# Fitting a minibinder to a helix-turn-helix regulator

A phenylalanine juts from a helix in the middle of this site, with a leucine beside it and charged side chains nearby. It belongs to the target, a helix-turn-helix transcriptional regulator from Mycobacteriales. The binder is a 74-residue helical miniprotein. Every structure and binding outcome here is a computed prediction, with nothing measured in the laboratory.

Target sequence: MQVRDGKQIRRWRMQRRYSQRELAFLVQRSQSTIHLIETGKLRQISEDLAVAIASRLDVPWADLFDAHEIEPVSAVAHGA

Starting binder: MTFAEEIAEAFRRHVADASGDEERELRARIYLRASEDFVKDPSKSEEEKRQFARFVEYLRRELAEVRRRLRAAQ

A model of the two together, with the target as the first chain:
Amino acid sequence: MQVRDGKQIRRWRMQRRYSQRELAFLVQRSQSTIHLIETGKLRQISEDLAVAIASRLDVPWADLFDAHEIEPVSAVAHGA
Amino acid sequence: MTFAEEIAEAFRRHVADASGDEERELRARIYLRASEDFVKDPSKSEEEKRQFARFVEYLRRELAEVRRRLRAAQ
Repeated sequence: MQVRDGKQIRRWRMQRRYSQRELAFLVQRSQSTIHLIETGKLRQISEDLAVAIASRLDVPWADLFDAHEIEPVSAVAHGA
Repeated sequence: MTFAEEIAEAFRRHVADASGDEERELRARIYLRASEDFVKDPSKSEEEKRQFARFVEYLRRELAEVRRRLRAAQ
């Protein structure tokens, strides 16, 4: 799944009064993972993580994430 | 302050800010599941697991109490 806008995730997290560390605990990820999502530096995440974040924030997952996979682009800087 | 103490403080804050017992029940369920998973994780230290195991027992009592209040309000 792809994160639509990490700033919206930050806004909902703050509205629900979760710290990044607390949300990370509740979805069983590192705090740095939550930070990277919120700052837009991590946009592609697993379906399990996306559903967990949406559930903890009590927001429909479709408001936060795209289920549509990013189509490959010809200019891929893939380091493999 | 230990990580378990941080999580316990955050739980108490969220319960205090909850609009009603339905929200308190949901919060207790969420924290309980995450804390149980922490205790089961072999990568966590035994000291941290013991701290979260005590928090699990606390959350189970809290969840039982809030559910009792919800039934009484039905």

At the start, binder helix 1 runs along target R17, Y18, R21, E22 and F25. Helix 2 meets target Y18, E22, F25, L26, Q28 and R56, and helix 3 sets its F52 against target F25.

Each candidate makes one or more swaps in the working design, meaning the best binder so far. Swaps always refer to binder residues.

## The face over target F25 and L26

Would you keep the A34H candidate or drop it?

Result: Drop it; predicted binding suffers. Binder A34, on helix 2, rests against target F25 and L26, and with histidine there the binder cannot be placed reliably. The ring probably needs more room than this spot offers.

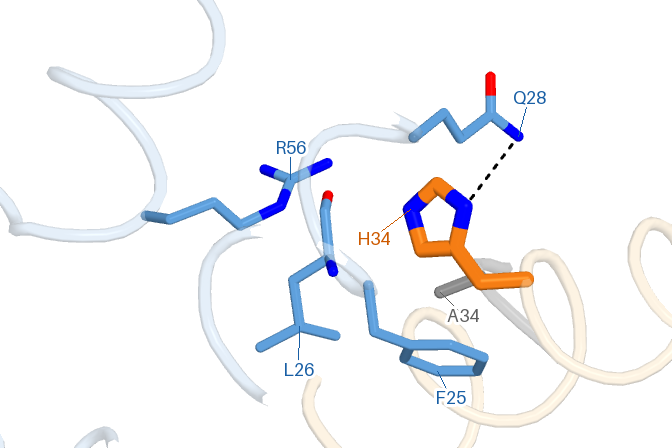
The A34H swap near target F25, L26, Q28 and R56, with the old side chain gray, the new one orange and target residues blue. The close-ups each come from a single predicted structure, whose polar contacts are dashed; only those that persist from model to model count as bonds in the text.

Should you prioritize F3M, I30Q and F38V together when choosing binders to make?

Result: No; expected binding falls. Binder F3 lies against target R21 and F25, binder I30 against target L26 and R56, and binder F38 against target F25. The candidate finds no convincing position. Removing aromatic rings and adding a polar amide may erode the nonpolar face, though no single swap can be blamed.

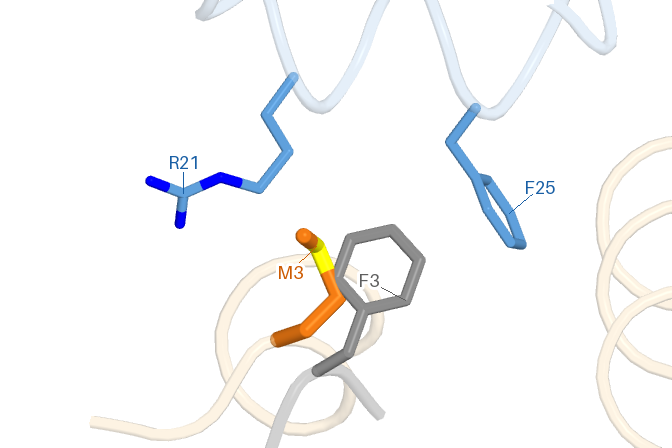
The F3M swap beside target R21 and F25.

Does a candidate with E9A, H14L and Y31F outperform the working design?

Result: Yes, it is predicted to bind better. Binder position 9 has no lasting target contact in either form. Binder H14 touches target R17 and Y18 and hydrogen-bonds to E22 and the R17 backbone, whereas leucine simply leans on Y18. At binder position 31, phenylalanine gives up tyrosine's hydrogen bond and packing with target E22 but still meets target L26. Nonpolar contact may be worth more here than those hydrogen bonds, although the effects cannot be separated. All three swaps enter the working design.

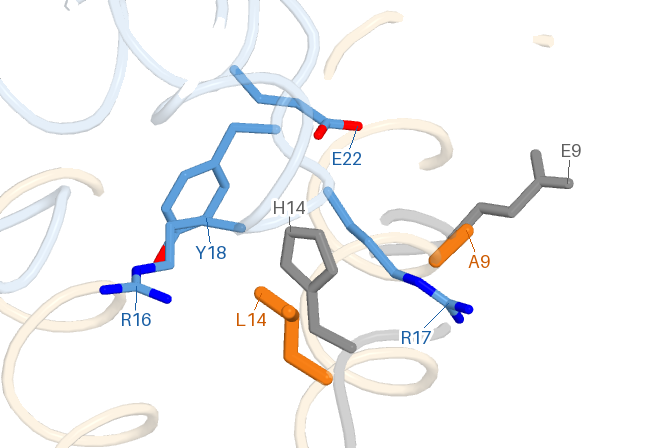
The H14L and E9A swaps, with target R16, R17, Y18 and E22.

What does F31V do to the strength of the complex?

Result: It greatly weakens the modelled complex. Binder F31 reaches from helix 2 to target L26, while the valine candidate has no dependable placement. Valine is also nonpolar, but is probably too short to fill the space.

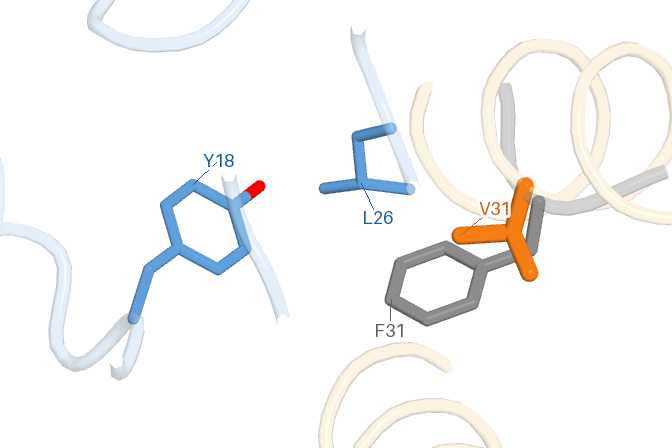
The F31V swap overlaid on the earlier pose, near target Y18 and L26.

## Along the target helix from R21 to L26

Is I7M a swap to keep or to drop?

Result: Keep it; predicted binding improves greatly. Isoleucine and methionine at this helix 1 position both touch target E22 and F25, so the contacts alone do not explain the gain. The longer, unbranched methionine may settle more comfortably against them. M7 joins the working design.

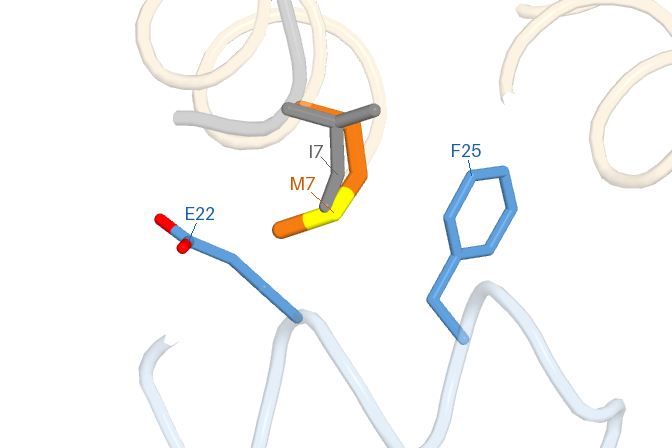
The I7M swap beside target E22 and F25.

Does the combination of F3Q, E6A and R13F deserve priority?

Result: No; computed binding falls steeply. In the working design, F3 covers target R21 and F25, and E6 forms a salt bridge with target R21. Binder R13 pairs with target E22 and hydrogen-bonds to the target R17 backbone. The swaps remove a ring and the complementary charges together, and no clear binding arrangement emerges.

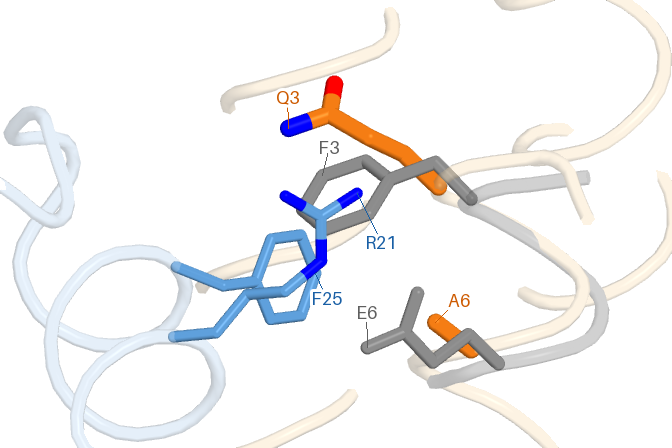
The F3Q and E6A swaps overlaid on the earlier pose, with target R21 and F25.

How does A34N affect the strength of the complex?

Result: The complex is predicted to be much weaker. Asparagine still touches target F25 and L26, but the hydrogen bond from this position's backbone to target Q28 disappears. Binder F38 also loses target F25, which suggests that the larger side chain nudges helix 2 out of place.

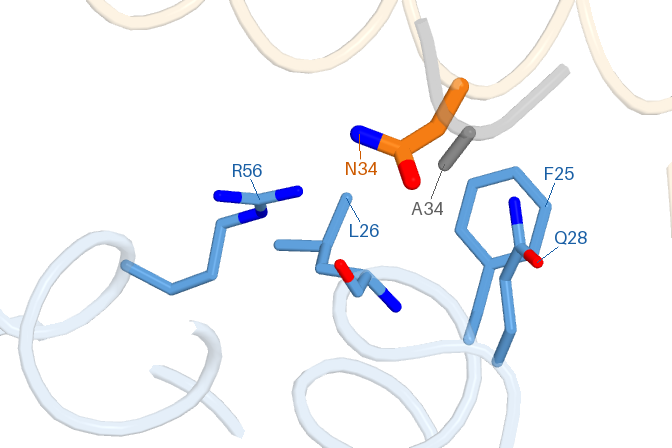
The A34N swap among target F25, L26, Q28 and R56.

Does M7V bind better than the working design?

Result: No, it is expected to bind far less well. Methionine spans target E22 and F25, whereas valine reaches only F25. Binder E6 also stops resting against target R21, and binder D17 loses its salt bridge to target R17. A short, branched side chain seems to change how helix 1 sits.

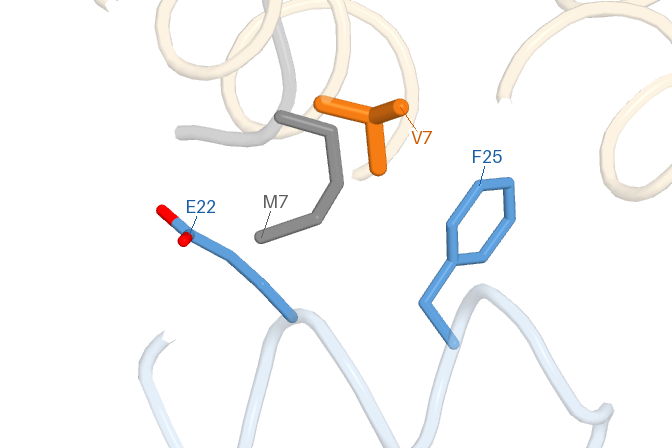
The M7V swap beside target E22 and F25.

## The rim and the adjoining core

Would you keep or drop L26F in binder helix 2?

Result: Keep it; modelled binding improves. The binder's leucine makes no consistent contact, but phenylalanine reaches target R56 and D58. Flat aromatic rings often lie well against arginine, and this one plausibly extends the interface at its edge. Binder F26 is carried forward.

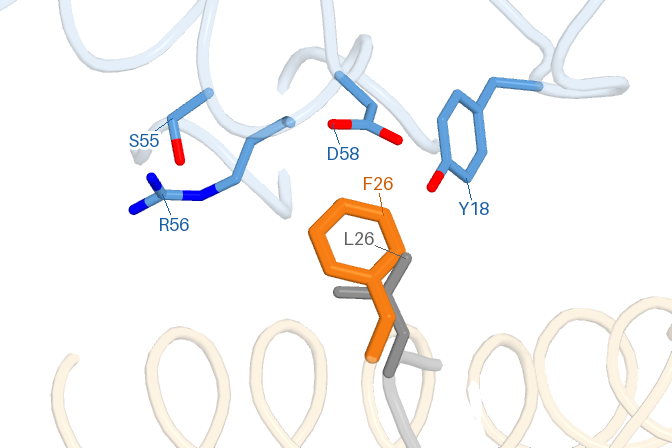
The binder's L26F swap near target Y18, S55, R56 and D58.

Should a candidate with F3L, M7W and R27F be high on your list?

Result: No, move it down; predicted binding drops sharply. Before the swaps, binder F3 and M7 share target F25, while binder R27 hydrogen-bonds to target Y18 and the R16 backbone. Afterward, the binder's position is uncertain. Phenylalanine cannot supply arginine's hydrogen bonds and tryptophan may crowd position 7, but each swap's share is unknown.

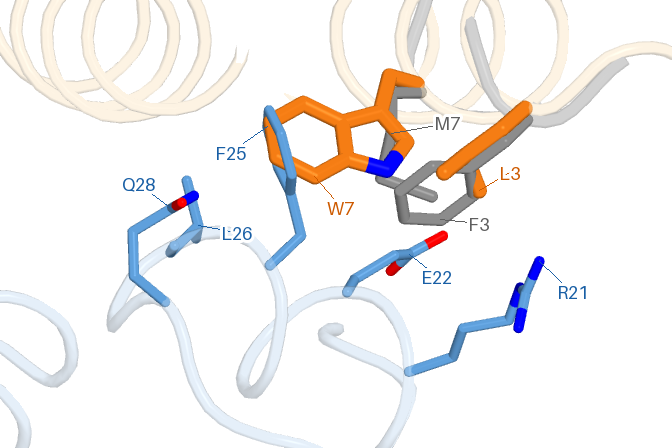
The M7W and F3L swaps overlaid on the earlier pose, with target R21, E22, F25, L26 and Q28.

What happens to the strength of the complex with A34P?

Result: Its computed strength falls a long way. Proline touches target F25, L26 and Q28, but alanine's backbone hydrogen bond to Q28 is gone. Although binder D37 gains a hydrogen bond to target Q28, binder F26 leaves target R56. Binder R27 also loses its bond to the target R16 backbone and its packing against Y18. Proline lacks a backbone NH and may distort helix 2.

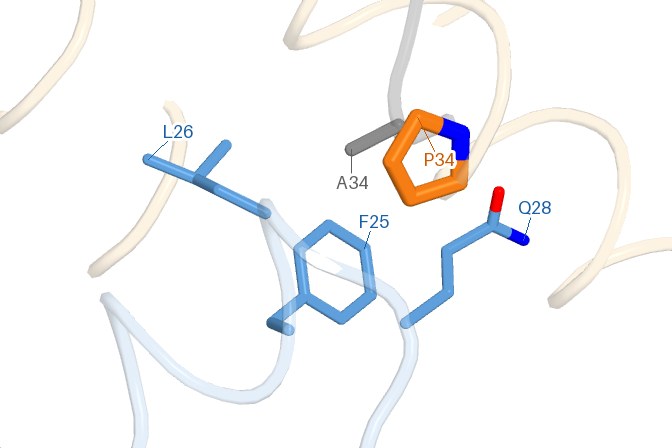
The A34P swap beside target F25, L26 and Q28.

Does E6D outperform the working design?

Result: No, the two are predicted to perform alike. Aspartate, like glutamate, lies against target R21 and forms a salt bridge with it, so this helix 1 position appears to tolerate a shorter acid. The working design retains E6.

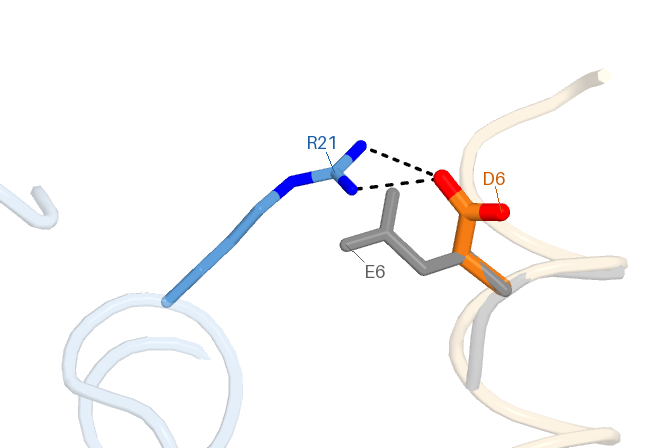
The E6D swap beside target R21.

Would you keep a candidate combining M7I, R13E and R27Y?

Result: Drop it; expected binding suffers badly. Isoleucine still meets target E22 and F25, though it undoes the earlier methionine swap. Glutamate at binder position 13 loses arginine's links to target R17 and E22, and may be repelled by E22. Tyrosine at binder position 27 only grazes target R16 and Y18, where arginine makes hydrogen bonds. Any of these could contribute.

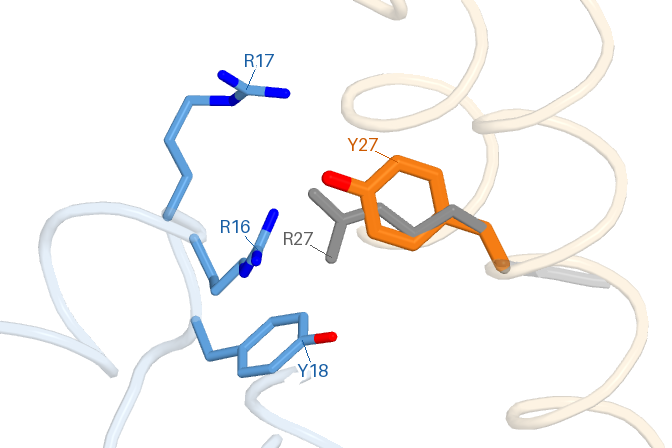
The R27Y swap near target R16, R17 and Y18.

Is the set F3W, R13Y and D17K worth prioritizing?

Result: No; predicted binding falls heavily, and the candidate has no well-defined place on the target. Tryptophan enlarges the ring that meets target R21 and F25. Tyrosine removes the charge that pairs with target E22, and lysine puts a positive charge where aspartate pairs with target R17. Poor charge matching is a plausible cause, but it cannot be separated from the added bulk.

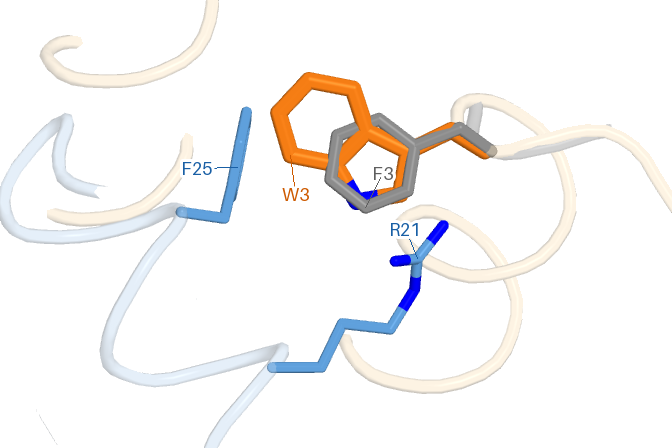
The F3W swap overlaid on the earlier pose, with target R21 and F25.

## Aromatic contacts and neighboring salt bridges

What does F31K do to the strength of the complex?

Result: It severely weakens the predicted complex. Binder F31 now nestles against both target F25 and L26, and lysine leaves no trustworthy bound arrangement. Burying a charge against these nonpolar side chains is likely to be costly.

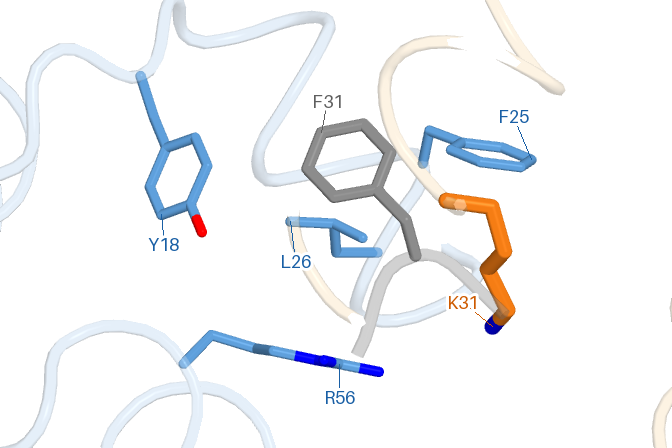
The F31K swap among target Y18, F25, L26 and R56.

Does F3E beat the working design at binding?

Result: No, its modelled binding is far poorer. Phenylalanine sits against target R21 and F25, while glutamate holds no lasting contact. Packing is also lost between binder E6 and target R21, binder D37 and target Q28, and binder F38 and target F25. The ring appears to help seat both helices, a job an acid does not take over even with an arginine available.

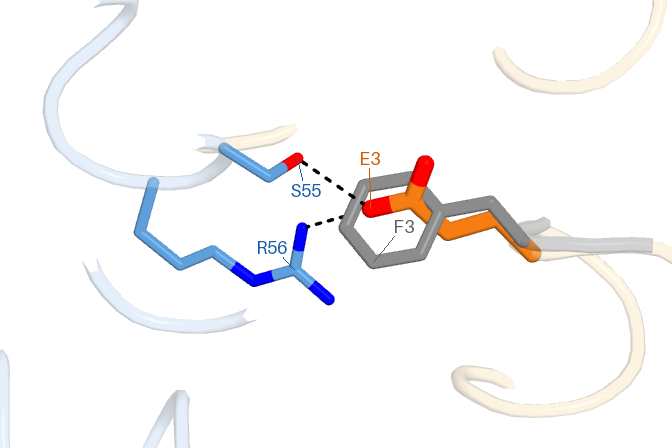
The F3E swap with the old binder overlaid on the new pose, showing target S55 and R56.

Should R13Q be kept or dropped?

Result: Drop it; computed binding suffers. Binder R13 forms a salt bridge with target E22 and a hydrogen bond to the target R17 backbone, whereas glutamine merely brushes R17. Those interactions seem to outweigh the cost of placing two positive arginines close together.

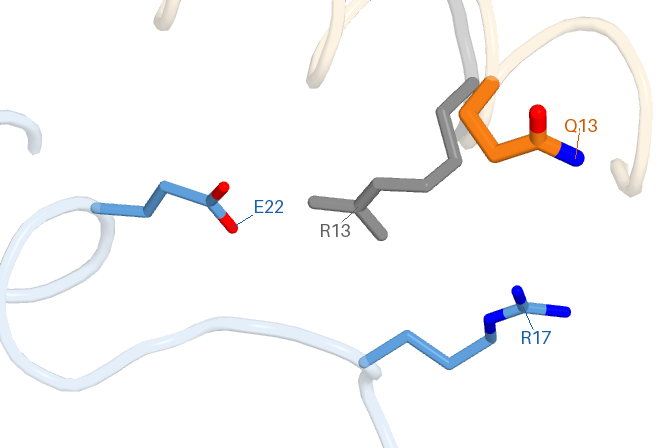
The R13Q swap beside target R17 and E22.

Should you prioritize F31W?

Result: No; predicted binding falls. Tryptophan keeps phenylalanine's contacts with target F25 and L26 and adds E22. However, binder R27 no longer bonds to the target R16 backbone or lies against Y18. The larger ring may gain its contact at a neighbor's expense.

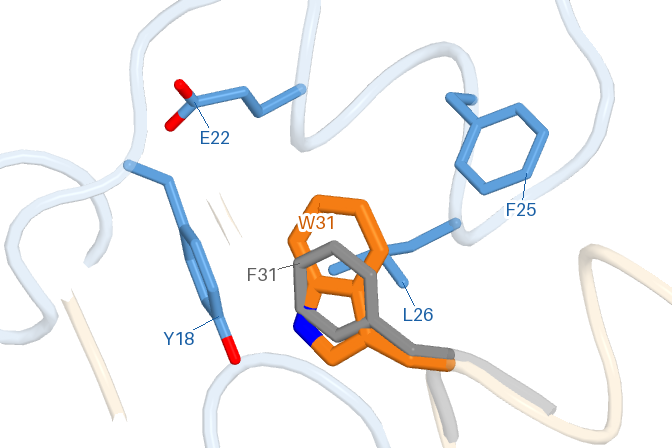
The F31W swap among target Y18, E22, F25 and L26.

How does E6W change the strength of the complex?

Result: It is expected to weaken the complex greatly. Glutamate pairs with target R21, while the tryptophan candidate cannot be positioned with any certainty. Since aspartate is tolerated here, the likely cause is lost negative charge, added bulk or both.

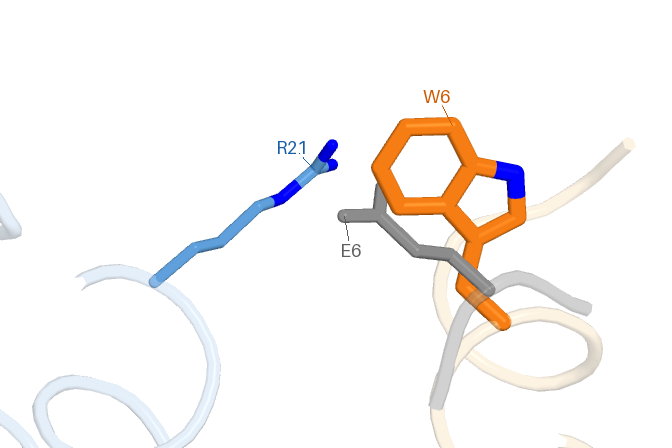
The E6W swap beside target R21.

## The whole interface

The best design overall carries I7M, E9A, H14L, L26F and Y31F. Its interface is confidently modelled, and it is predicted to bind far better than the starting binder.

Final binder: MTFAEEMAAAFRRLVADASGDEEREFRARIFLRASEDFVKDPSKSEEEKRQFARFVEYLRRELAEVRRRLRAAQ

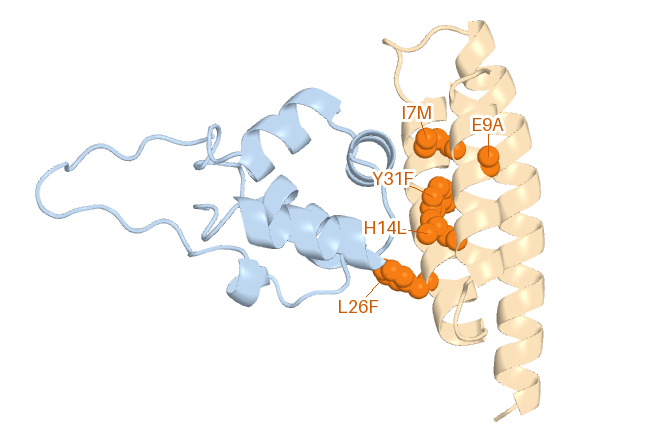
The whole final complex, with the target pale blue, the binder pale orange and side chains that differ from the start as orange spheres.

The predictions favor a closely fitted nonpolar face over target F25 and L26, built from binder F3, M7, F31 and A34. Shape matters: methionine does much better than isoleucine or valine at position 7, phenylalanine beats valine, lysine and tryptophan at 31, and little alanine beats every replacement tried at 34. Binder I30, F38 and F52 complete this face, though none is tested alone.

Around that core, the predictions favor complementary charges, with either acid at binder position 6 facing target R21 and arginine at 13 facing target E22. At the rim, they prefer phenylalanine at binder position 26, reaching target R56 and D58. Binder L14, D17 and R27 engage the target stretch from R16 to Y18, but the evidence for them comes only from combined swaps.

The changes to avoid, on these predictions, are an acid at binder position 3, a short or charged side chain at 31, a bulky ring in place of the acid at 6, loss of the arginine at 13, and added bulk or proline at 34.